Target, an ABM domain-containing protein from Actinomycetes: MITVVSTMQLKSNSENEWDHLIRERFKSAHDKEGWISGQLLAPSHEPSTRVIIGTWRSRQDWEAWHKDPAFLASRTRLDELQSVDHQTALYDVIEDAQGTN

Starting nanobody, numbered sequentially along the chain: QVQLQESGGGLVQAGGSLRLSCTTSGLNLNKYPLSWFRQAPGEEREFVGAIVLAYNTTDYADSVKGRFTISRDNAKNTFYLQMNSLKTEDTAVYYCAASFTYFATEPEEFDYWGQGTQVTVSS

This is the structural model for those sequences.
């Protein structure tokens, strides 16, 4: 099980469109092999910064997702709305504790 | 206008070395991963190796691991293949290729191709 953390800067006034495209990407990813969960985060007082946290069953499932037609269809527009190339870090999940209720 | 141009091919004796270059223009190399392919006469294009952008590592076909090394110089928009301990089986046309798709390894997944450079390894 892996968690992927991606950090990016958005162009000014691009936040609403970029956020919408990422929410649509989450809906599309929900049915993909190995998808476990996703979070879209915005740091307090940094309105154009975003962090995406995605958890996948395997690295191979995450890699294969990059070939998905829905991923590719949105990638050009998402890239245009970002001010710099994103940063991505992969983590092996060594402990997974979940709450109830 | 996207252009990929290979150079550095030629005739070399078995056990020798060559360095191939791929000069690129019109591509953002952080968004279009580059790979080396080769094609021997009568065969399909085969993956040789790539820089894997997400991991900042290199990946190679089993047939060339330990003998071939990939590198790049982003200031010169140039992508290299250092080929050592060459064998007659390495004789092929070598191609530089670029894909919009991350983790691409199959020729069908590549959007741009160079013209190719001939490498001939004699016994």
């Amino acid at each position: 099980m892996i968690t992927v953390v991606s950090t990016m800067q958005l162009k000014s006034n691009s936040e609403n469109e970029w956020d919408h495209l990422i929410r649509e990407r989450f809906k599309s990813a929900h049915d993909k092999e190995g998808w476990i969960s996703g979070q879209l985060l915005a740091p307090s007082h940094e309105p154009s910064t975003r962090v995406i946290i995605g958890t996948w069953r395997s690295r191979q499932d995450w890699e294969a997702w990059h070939k998905d037609p829905a991923f590719l269809a949105s990638r050009t527009r998402l890239d245009e709305l970002q001010s710099v190339d994103h940063q991505t870090a992969l983590y092996d999940v060594i402990e997974d504790a979940q709450g109830t209720n | 206008q996207v252009q990929l141009q290979e150079s550095g091919g030629g005739l070399v004796q078995a056990g020798g070395s060559l360095r191939l270059s791929c000069t690129t223009s019109g591509l953002n190399l952080n968004k279009y991963p580059l790979s080396w392919f080769r094609q021997a006469p009568g065969e399909e294009r085969e993956f040789v190796g790539a820089i894997v952008l997400a991991y900042n590592t290199t990946d190679y076909a089993d047939s060339v691991k330990g003998r071939f090394t990939i590198s790049r110089d982003n200031a010169k928009n140039t992508f290299y293949l250092q080929m050592n301990s060459l064998k007659t089986e390495d004789t092929a046309v070598y191609y530089c290729a670029a894909s919009f798709t991350y983790f691409a390894t199959e020729p069908e997944e590549f959007d741009y191709w160079g013209q190719g450079t001939q490498v001939t390894v004699s016994s």

Every gain, loss and unchanged result below, like every structure, was computed rather than measured.

## Candidate 1: V52N

The nanobody's V52, in CDR2, had no consistent contact with the target. With asparagine there, predicted affinity was higher, and V52N entered the baseline.

N52 made no lasting contact either, but nearby binder residue Y55 shifted. It left the target's R59, E63 and L90, settled against H66 and T88, and hydrogen-bonded to H66. The benefit may therefore have been indirect, through the positioning of CDR2.

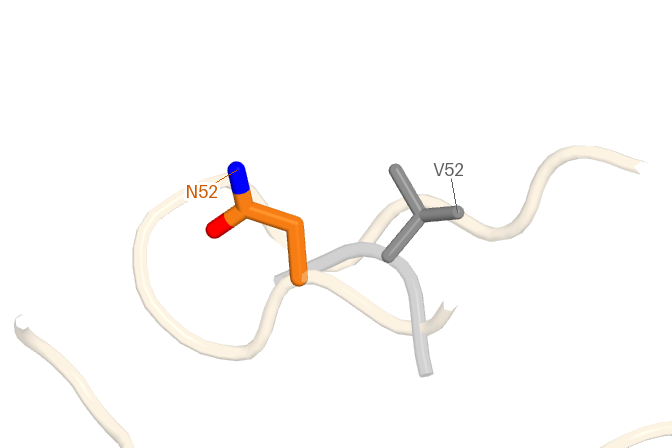
V52N, with the old side chain in gray and the new one in orange; target residues, blue in close-ups, are too distant to appear here. Only one of the repeated predictions is pictured each time, with dashes for its possible hydrogen bonds; the text follows the consensus of the predictions, so the two can differ.

## Candidate 2: T101W

Tryptophan replaced CDR3 residue T101, which rested against the target's K67. The calculation strongly disfavored the change. The nanobody could no longer be placed reliably on the target, so its new contacts were unknown. A large indole ring may not have fitted where the small threonine sat.

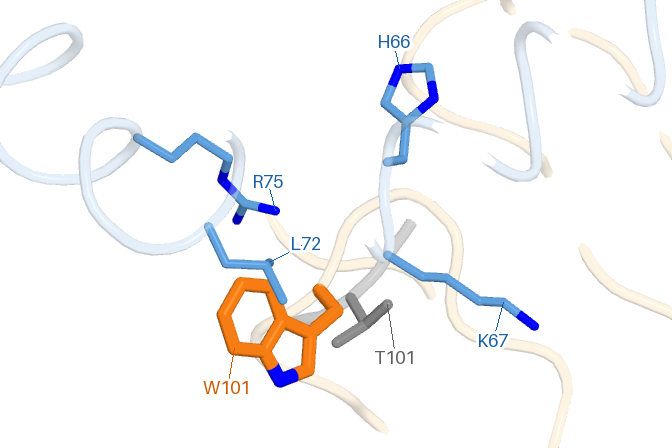
T101W laid onto the baseline pose, with target residues H66, K67, L72 and R75.

## Candidate 3: T101E

The same threonine, next to the target's K67, was changed to negatively charged glutamate. Predicted affinity was far lower, and no dependable binding arrangement emerged. Having an opposite charge nearby was evidently not enough. Like tryptophan, glutamate lacks threonine's short, branched shape, which the loop may have needed.

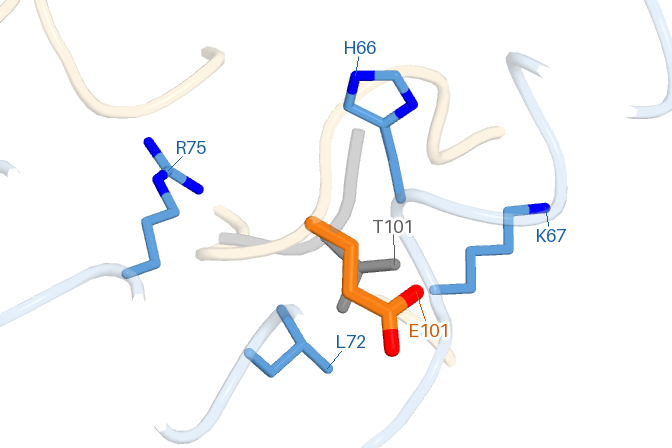
T101E among target residues H66, K67, L72 and R75.

## Candidate 4: K31N

In CDR1, K31 lay against the target's D79 and made a backbone hydrogen bond to its R75. Replacing it with asparagine caused a large predicted loss.

N31 kept the backbone bond but lost the contact with D79. Lysine's length and positive charge probably suited this acidic spot on the target helix, and a short, neutral amide offered neither.

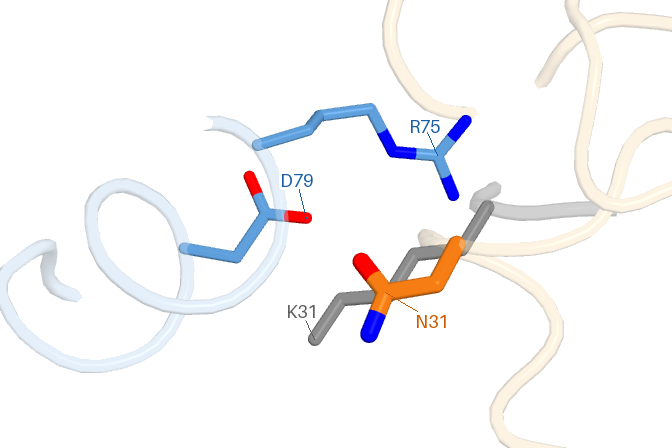
K31N with target residues R75 and D79.

## Candidate 5: Y102W

CDR3 residue Y102, whose ring met the target's H66 and R75, was enlarged to tryptophan. This candidate ranked worse than the baseline.

W102 retained H66 but lost R75. The binder's Y55 also moved, giving up target residues H66 and T88 and returning to E63 and L90. The larger ring may have disturbed the way these aromatic side chains shared the surface around H66.

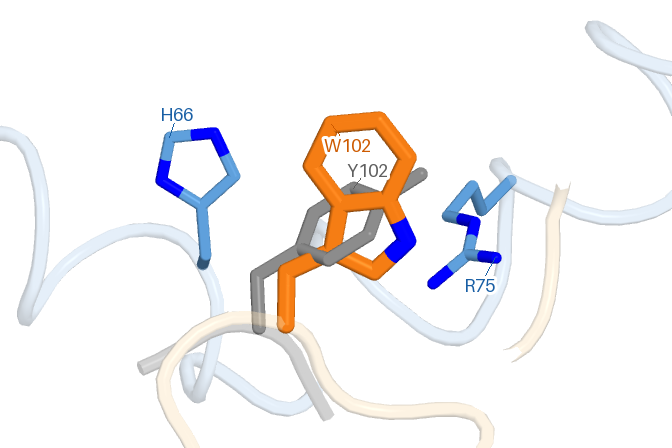
Y102W beside target residues H66 and R75.

## Candidate 6: A104I

Isoleucine took the place of A104, a CDR3 residue that only grazed the target's K67. The replacement was expected to reduce affinity sharply. No trustworthy complex was obtained. One possibility is that alanine mattered for its small size, and that a branched side chain crowded the loop or the target.

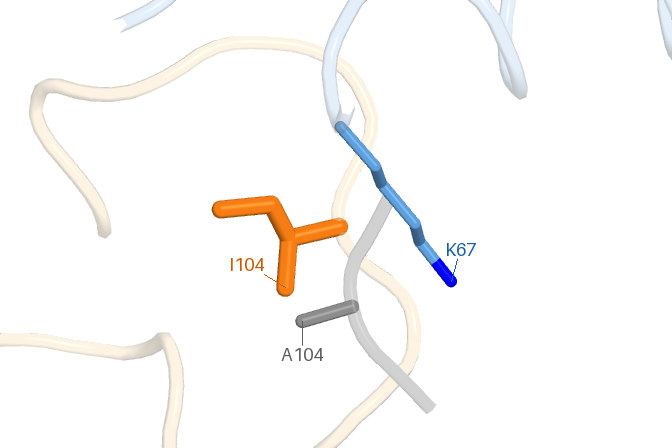
A104I near target residue K67.

## Candidate 7: E109Y

E109 in CDR3 formed a salt bridge with the target's K67. With tyrosine in its place, the design ranked far worse, and its position on the target became uncertain. A neutral phenol cannot reproduce the charge pairing of a carboxylate with lysine, so removal of that bridge was a likely cause.

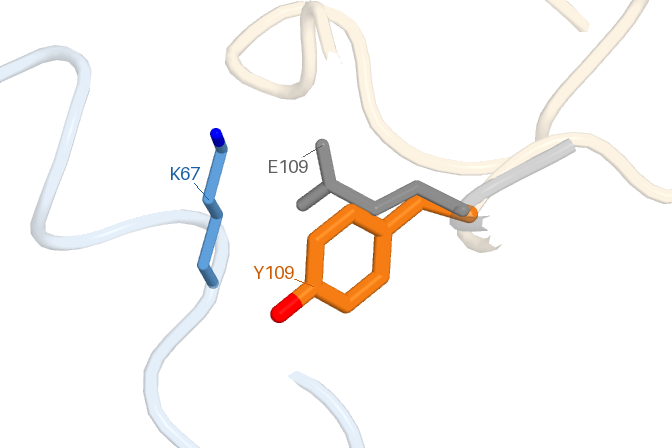
E109Y superimposed on the baseline pose, with target residue K67.

## Candidate 8: D59R

The binder's D59, in CDR2, sat close to another negative charge, the target's E63. Switching it to arginine left predicted affinity about the same, and the baseline kept aspartate.

The new arginine did form a salt bridge with E63. The contacts did not explain why exchanging repulsion for attraction brought no benefit, although charge pairs exposed to water often contribute little net energy.

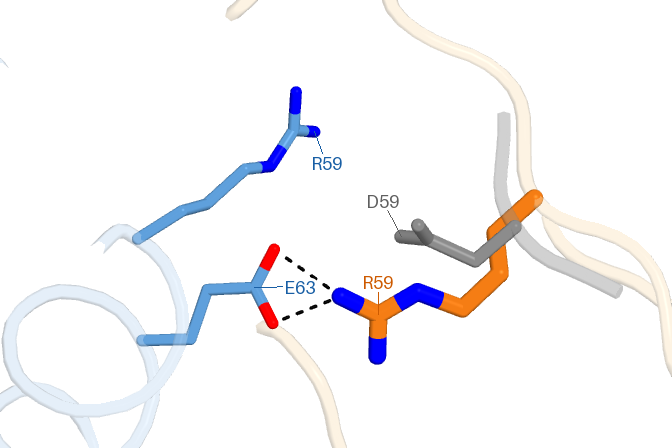
The binder's D59R with the target's own R59 and E63.

## Candidate 9: T57S

CDR2 residue T57, in marginal contact with the target's R59, became serine, which keeps the hydroxyl and drops a methyl group. The result was a large predicted loss, with no reliable placement of the nanobody. So faint a contact could hardly account for this. Threonine's branching may instead have supported the local backbone shape.

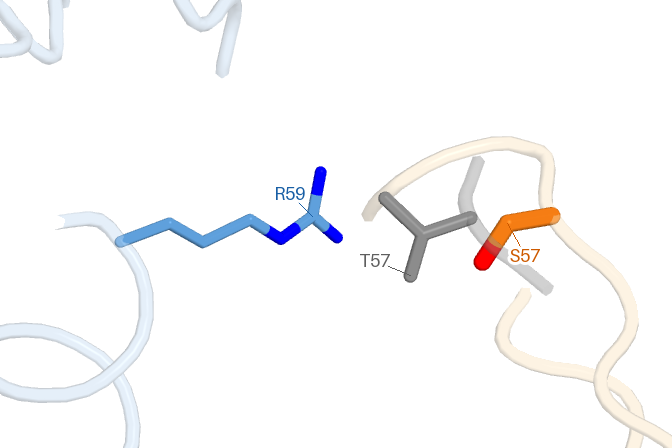
T57S near target residue R59.

## Candidate 10: F100E

Glutamate replaced CDR3 residue F100, which leaned on the target's L72 and R75 and made a backbone hydrogen bond to R75. The ranking was essentially unchanged, and phenylalanine stayed in the baseline.

E100 preserved the backbone bond but lost the ring's packing. General attraction to the positively charged R75 might have compensated, although no salt bridge appeared.

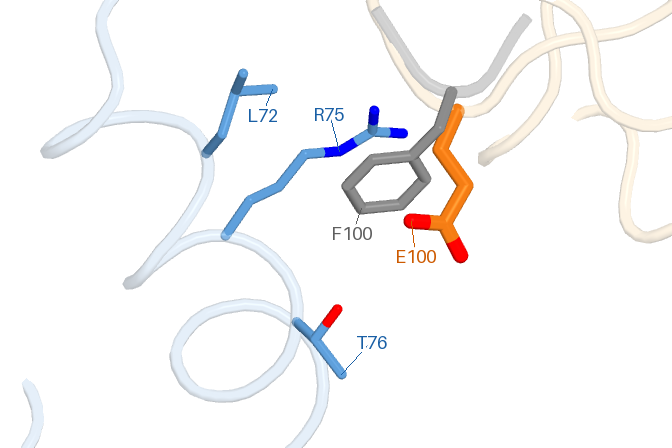
F100E with target residues L72, R75 and T76.

## Candidate 11: P33Q

P33 in CDR1, which had no persistent contact with the target, was changed to glutamine. The calculation favored this candidate, and the baseline became P33Q/V52N.

Q33 did not engage the target steadily either, but the binder's K31 now formed a salt bridge with the target's D79. Proline restricts backbone geometry, so its removal may have let CDR1 present the lysine at a better angle.

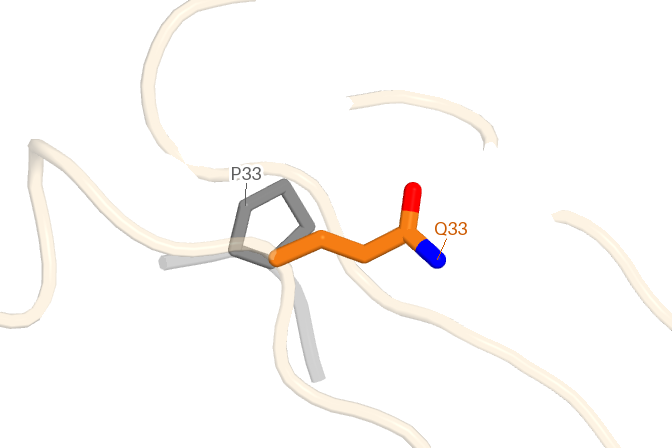
P33Q, with no target residue near enough to be drawn.

## Candidate 12: A104Y

Tyrosine was introduced at A104, the CDR3 residue that lightly brushed the target's K67. Predicted affinity was much lower than for the new baseline, and the binding geometry was unresolved. Together with A104I, this suggested little tolerance for bulk here, whether aliphatic or aromatic.

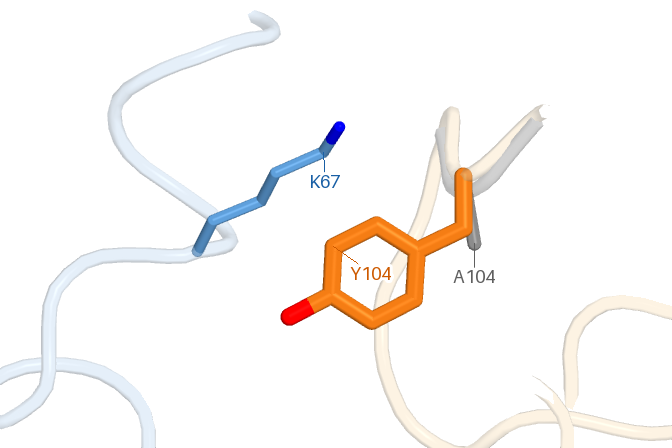
A104Y laid onto the baseline pose, with target residue K67.

## Candidate 13: F103G

The ring of CDR3 residue F103 nestled against W62, E63 and H66 on a target helix. Glycine removed that side chain altogether, and the candidate ranked far worse.

No convincing complex was predicted. The replacement took away a broad packing surface and would also have made the loop more flexible, and either could have contributed.

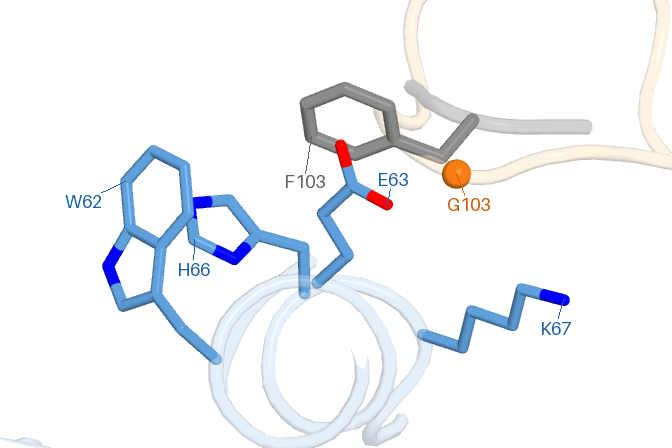
F103G with target residues W62, E63, H66 and K67.

## Candidate 14: T101F

Phenylalanine was substituted for T101, the CDR3 threonine touching the target's K67. A large predicted loss followed, again without a dependable model of the complex. Two aromatic residues and an acidic one had now fared alike, pointing to a need for threonine's compact shape or its hydroxyl. These candidates could not distinguish between the two.

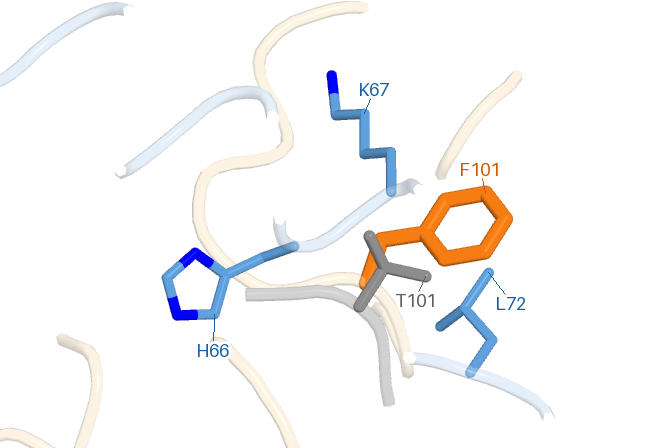
T101F with target residues H66, K67 and L72.

## Candidate 15: F103E

The binder's F103, in contact with the target's W62, E63 and H66, was next changed to glutamate. This was heavily disfavored by the calculation, which found no well-defined placement.

A carboxylate could have been repelled by E63. Since uncharged glycine was also strongly disfavored, however, loss of the aromatic surface was the simpler shared explanation.

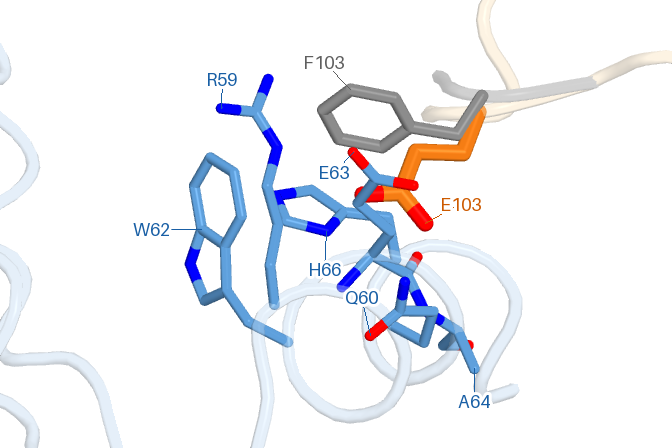
F103E overlaid on the baseline pose, with target residues including W62, E63 and H66.

## Candidate 16: F100L

Leucine offered a smaller hydrophobic side chain at F100, where CDR3 met the target's L72 and R75. Predicted affinity was lower.

L100 kept the backbone hydrogen bond to R75 but lost the packing, while the binder's Y102 gained a hydrogen bond to R75. Glutamate had lost the same packing without a penalty, so that loss alone was an incomplete explanation. Leucine may have lacked a compensating charge, though the two were tested on different baselines.

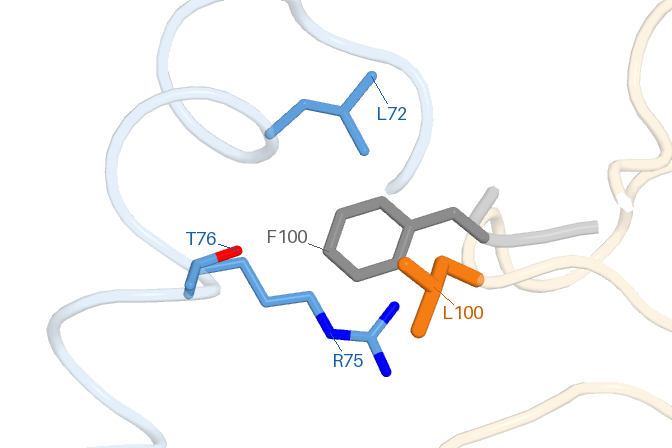
F100L beside target residues L72, R75 and T76.

## Candidate 17: Y102F

This replacement removed the hydroxyl from CDR3 residue Y102, which lay against the target's H66 and R75. The predicted effect was neutral, and tyrosine was retained.

F102 preserved both contacts. Taken with the tryptophan result, this suggested that a six-membered ring fitted the site and that the hydroxyl added little.

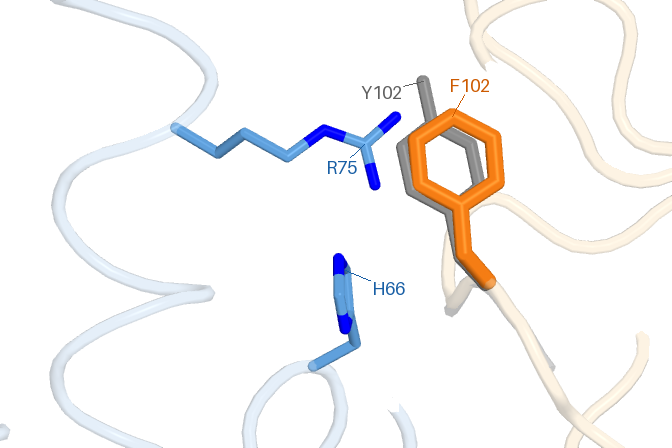
Y102F with target residues H66 and R75.

## Candidate 18: N30H

Histidine replaced CDR1 residue N30, which touched the target's D85 and hydrogen-bonded to it. The candidate ranked about level with the baseline and was not carried forward.

H30 stayed against D85 without the hydrogen bond, and the binder's E109 added packing with the target's K67. Either the bond was worth little or the added contact offset its loss.

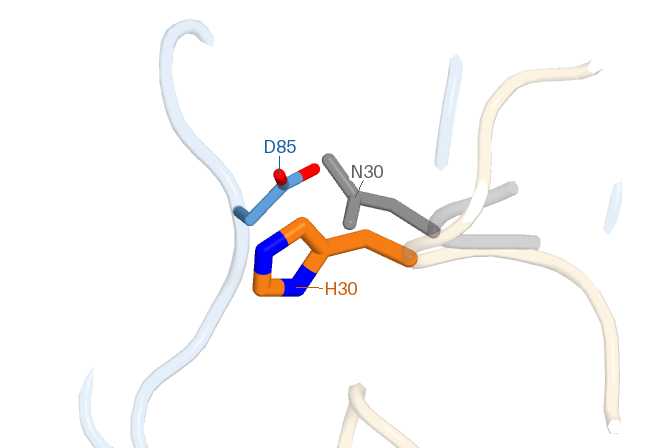
N30H next to target residue D85.

## Candidate 19: Y55N

Y55 in CDR2 spanned the target's W62, H66, H86 and T88 and hydrogen-bonded to H66. Shortening it to asparagine was expected to reduce affinity greatly.

The complex was too uncertain for new contacts to be assigned. Asparagine can form hydrogen bonds, but it probably lacked the reach and flat surface to cover this patch.

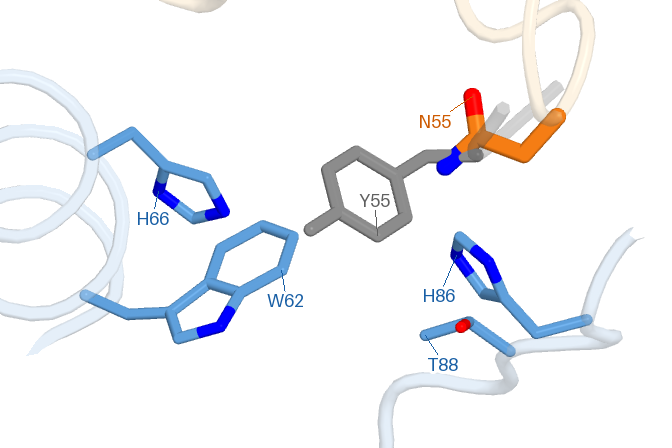
Y55N laid onto the baseline pose, with target residues W62, H66, H86 and T88.

## The resulting design and the target's preferences

The best design overall was P33Q/V52N, which ranked far better than the starting nanobody. Its interface was predicted with moderate confidence.

Final sequence: QVQLQESGGGLVQAGGSLRLSCTTSGLNLNKYQLSWFRQAPGEEREFVGAINLAYNTTDYADSVKGRFTISRDNAKNTFYLQMNSLKTEDTAVYYCAASFTYFATEPEEFDYWGQGTQVTVSS

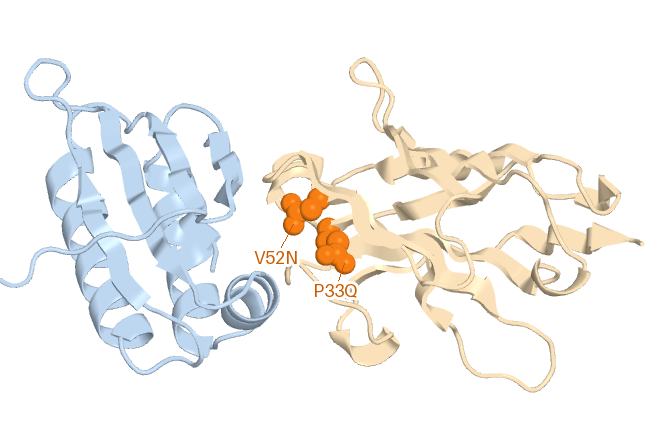
The whole final complex, with the target in pale blue, the binder in pale orange and the P33Q/V52N side chains as orange spheres.

The predictions favored aromatic coverage of the target helix bearing W62 and H66, supplied by the binder's Y55, Y102 and F103. Replacing the ring at 55 or 103 with a small or polar residue brought large predicted losses. Position 102 accepted tyrosine or phenylalanine, while tryptophan ranked worse. At binder position 100, near the target's L72 and R75, phenylalanine and glutamate were comparable, but leucine was disfavored.

Around these rings, the calculation favored complementary charges: binder K31 for target D79, and binder E109 for target K67. An extra salt bridge from binder position 59 brought no predicted gain, and position 30 tolerated either asparagine or histidine against the target's D85.

The predictions also favored keeping the binder's T57, T101 and A104 despite their modest contacts. They argued against bulk at 101 or 104, glutamate at 101, and even serine at 57. Both predicted gains came from residues with no steady target contact, Q33 and N52, which probably helped the loops present K31 and Y55 to the target.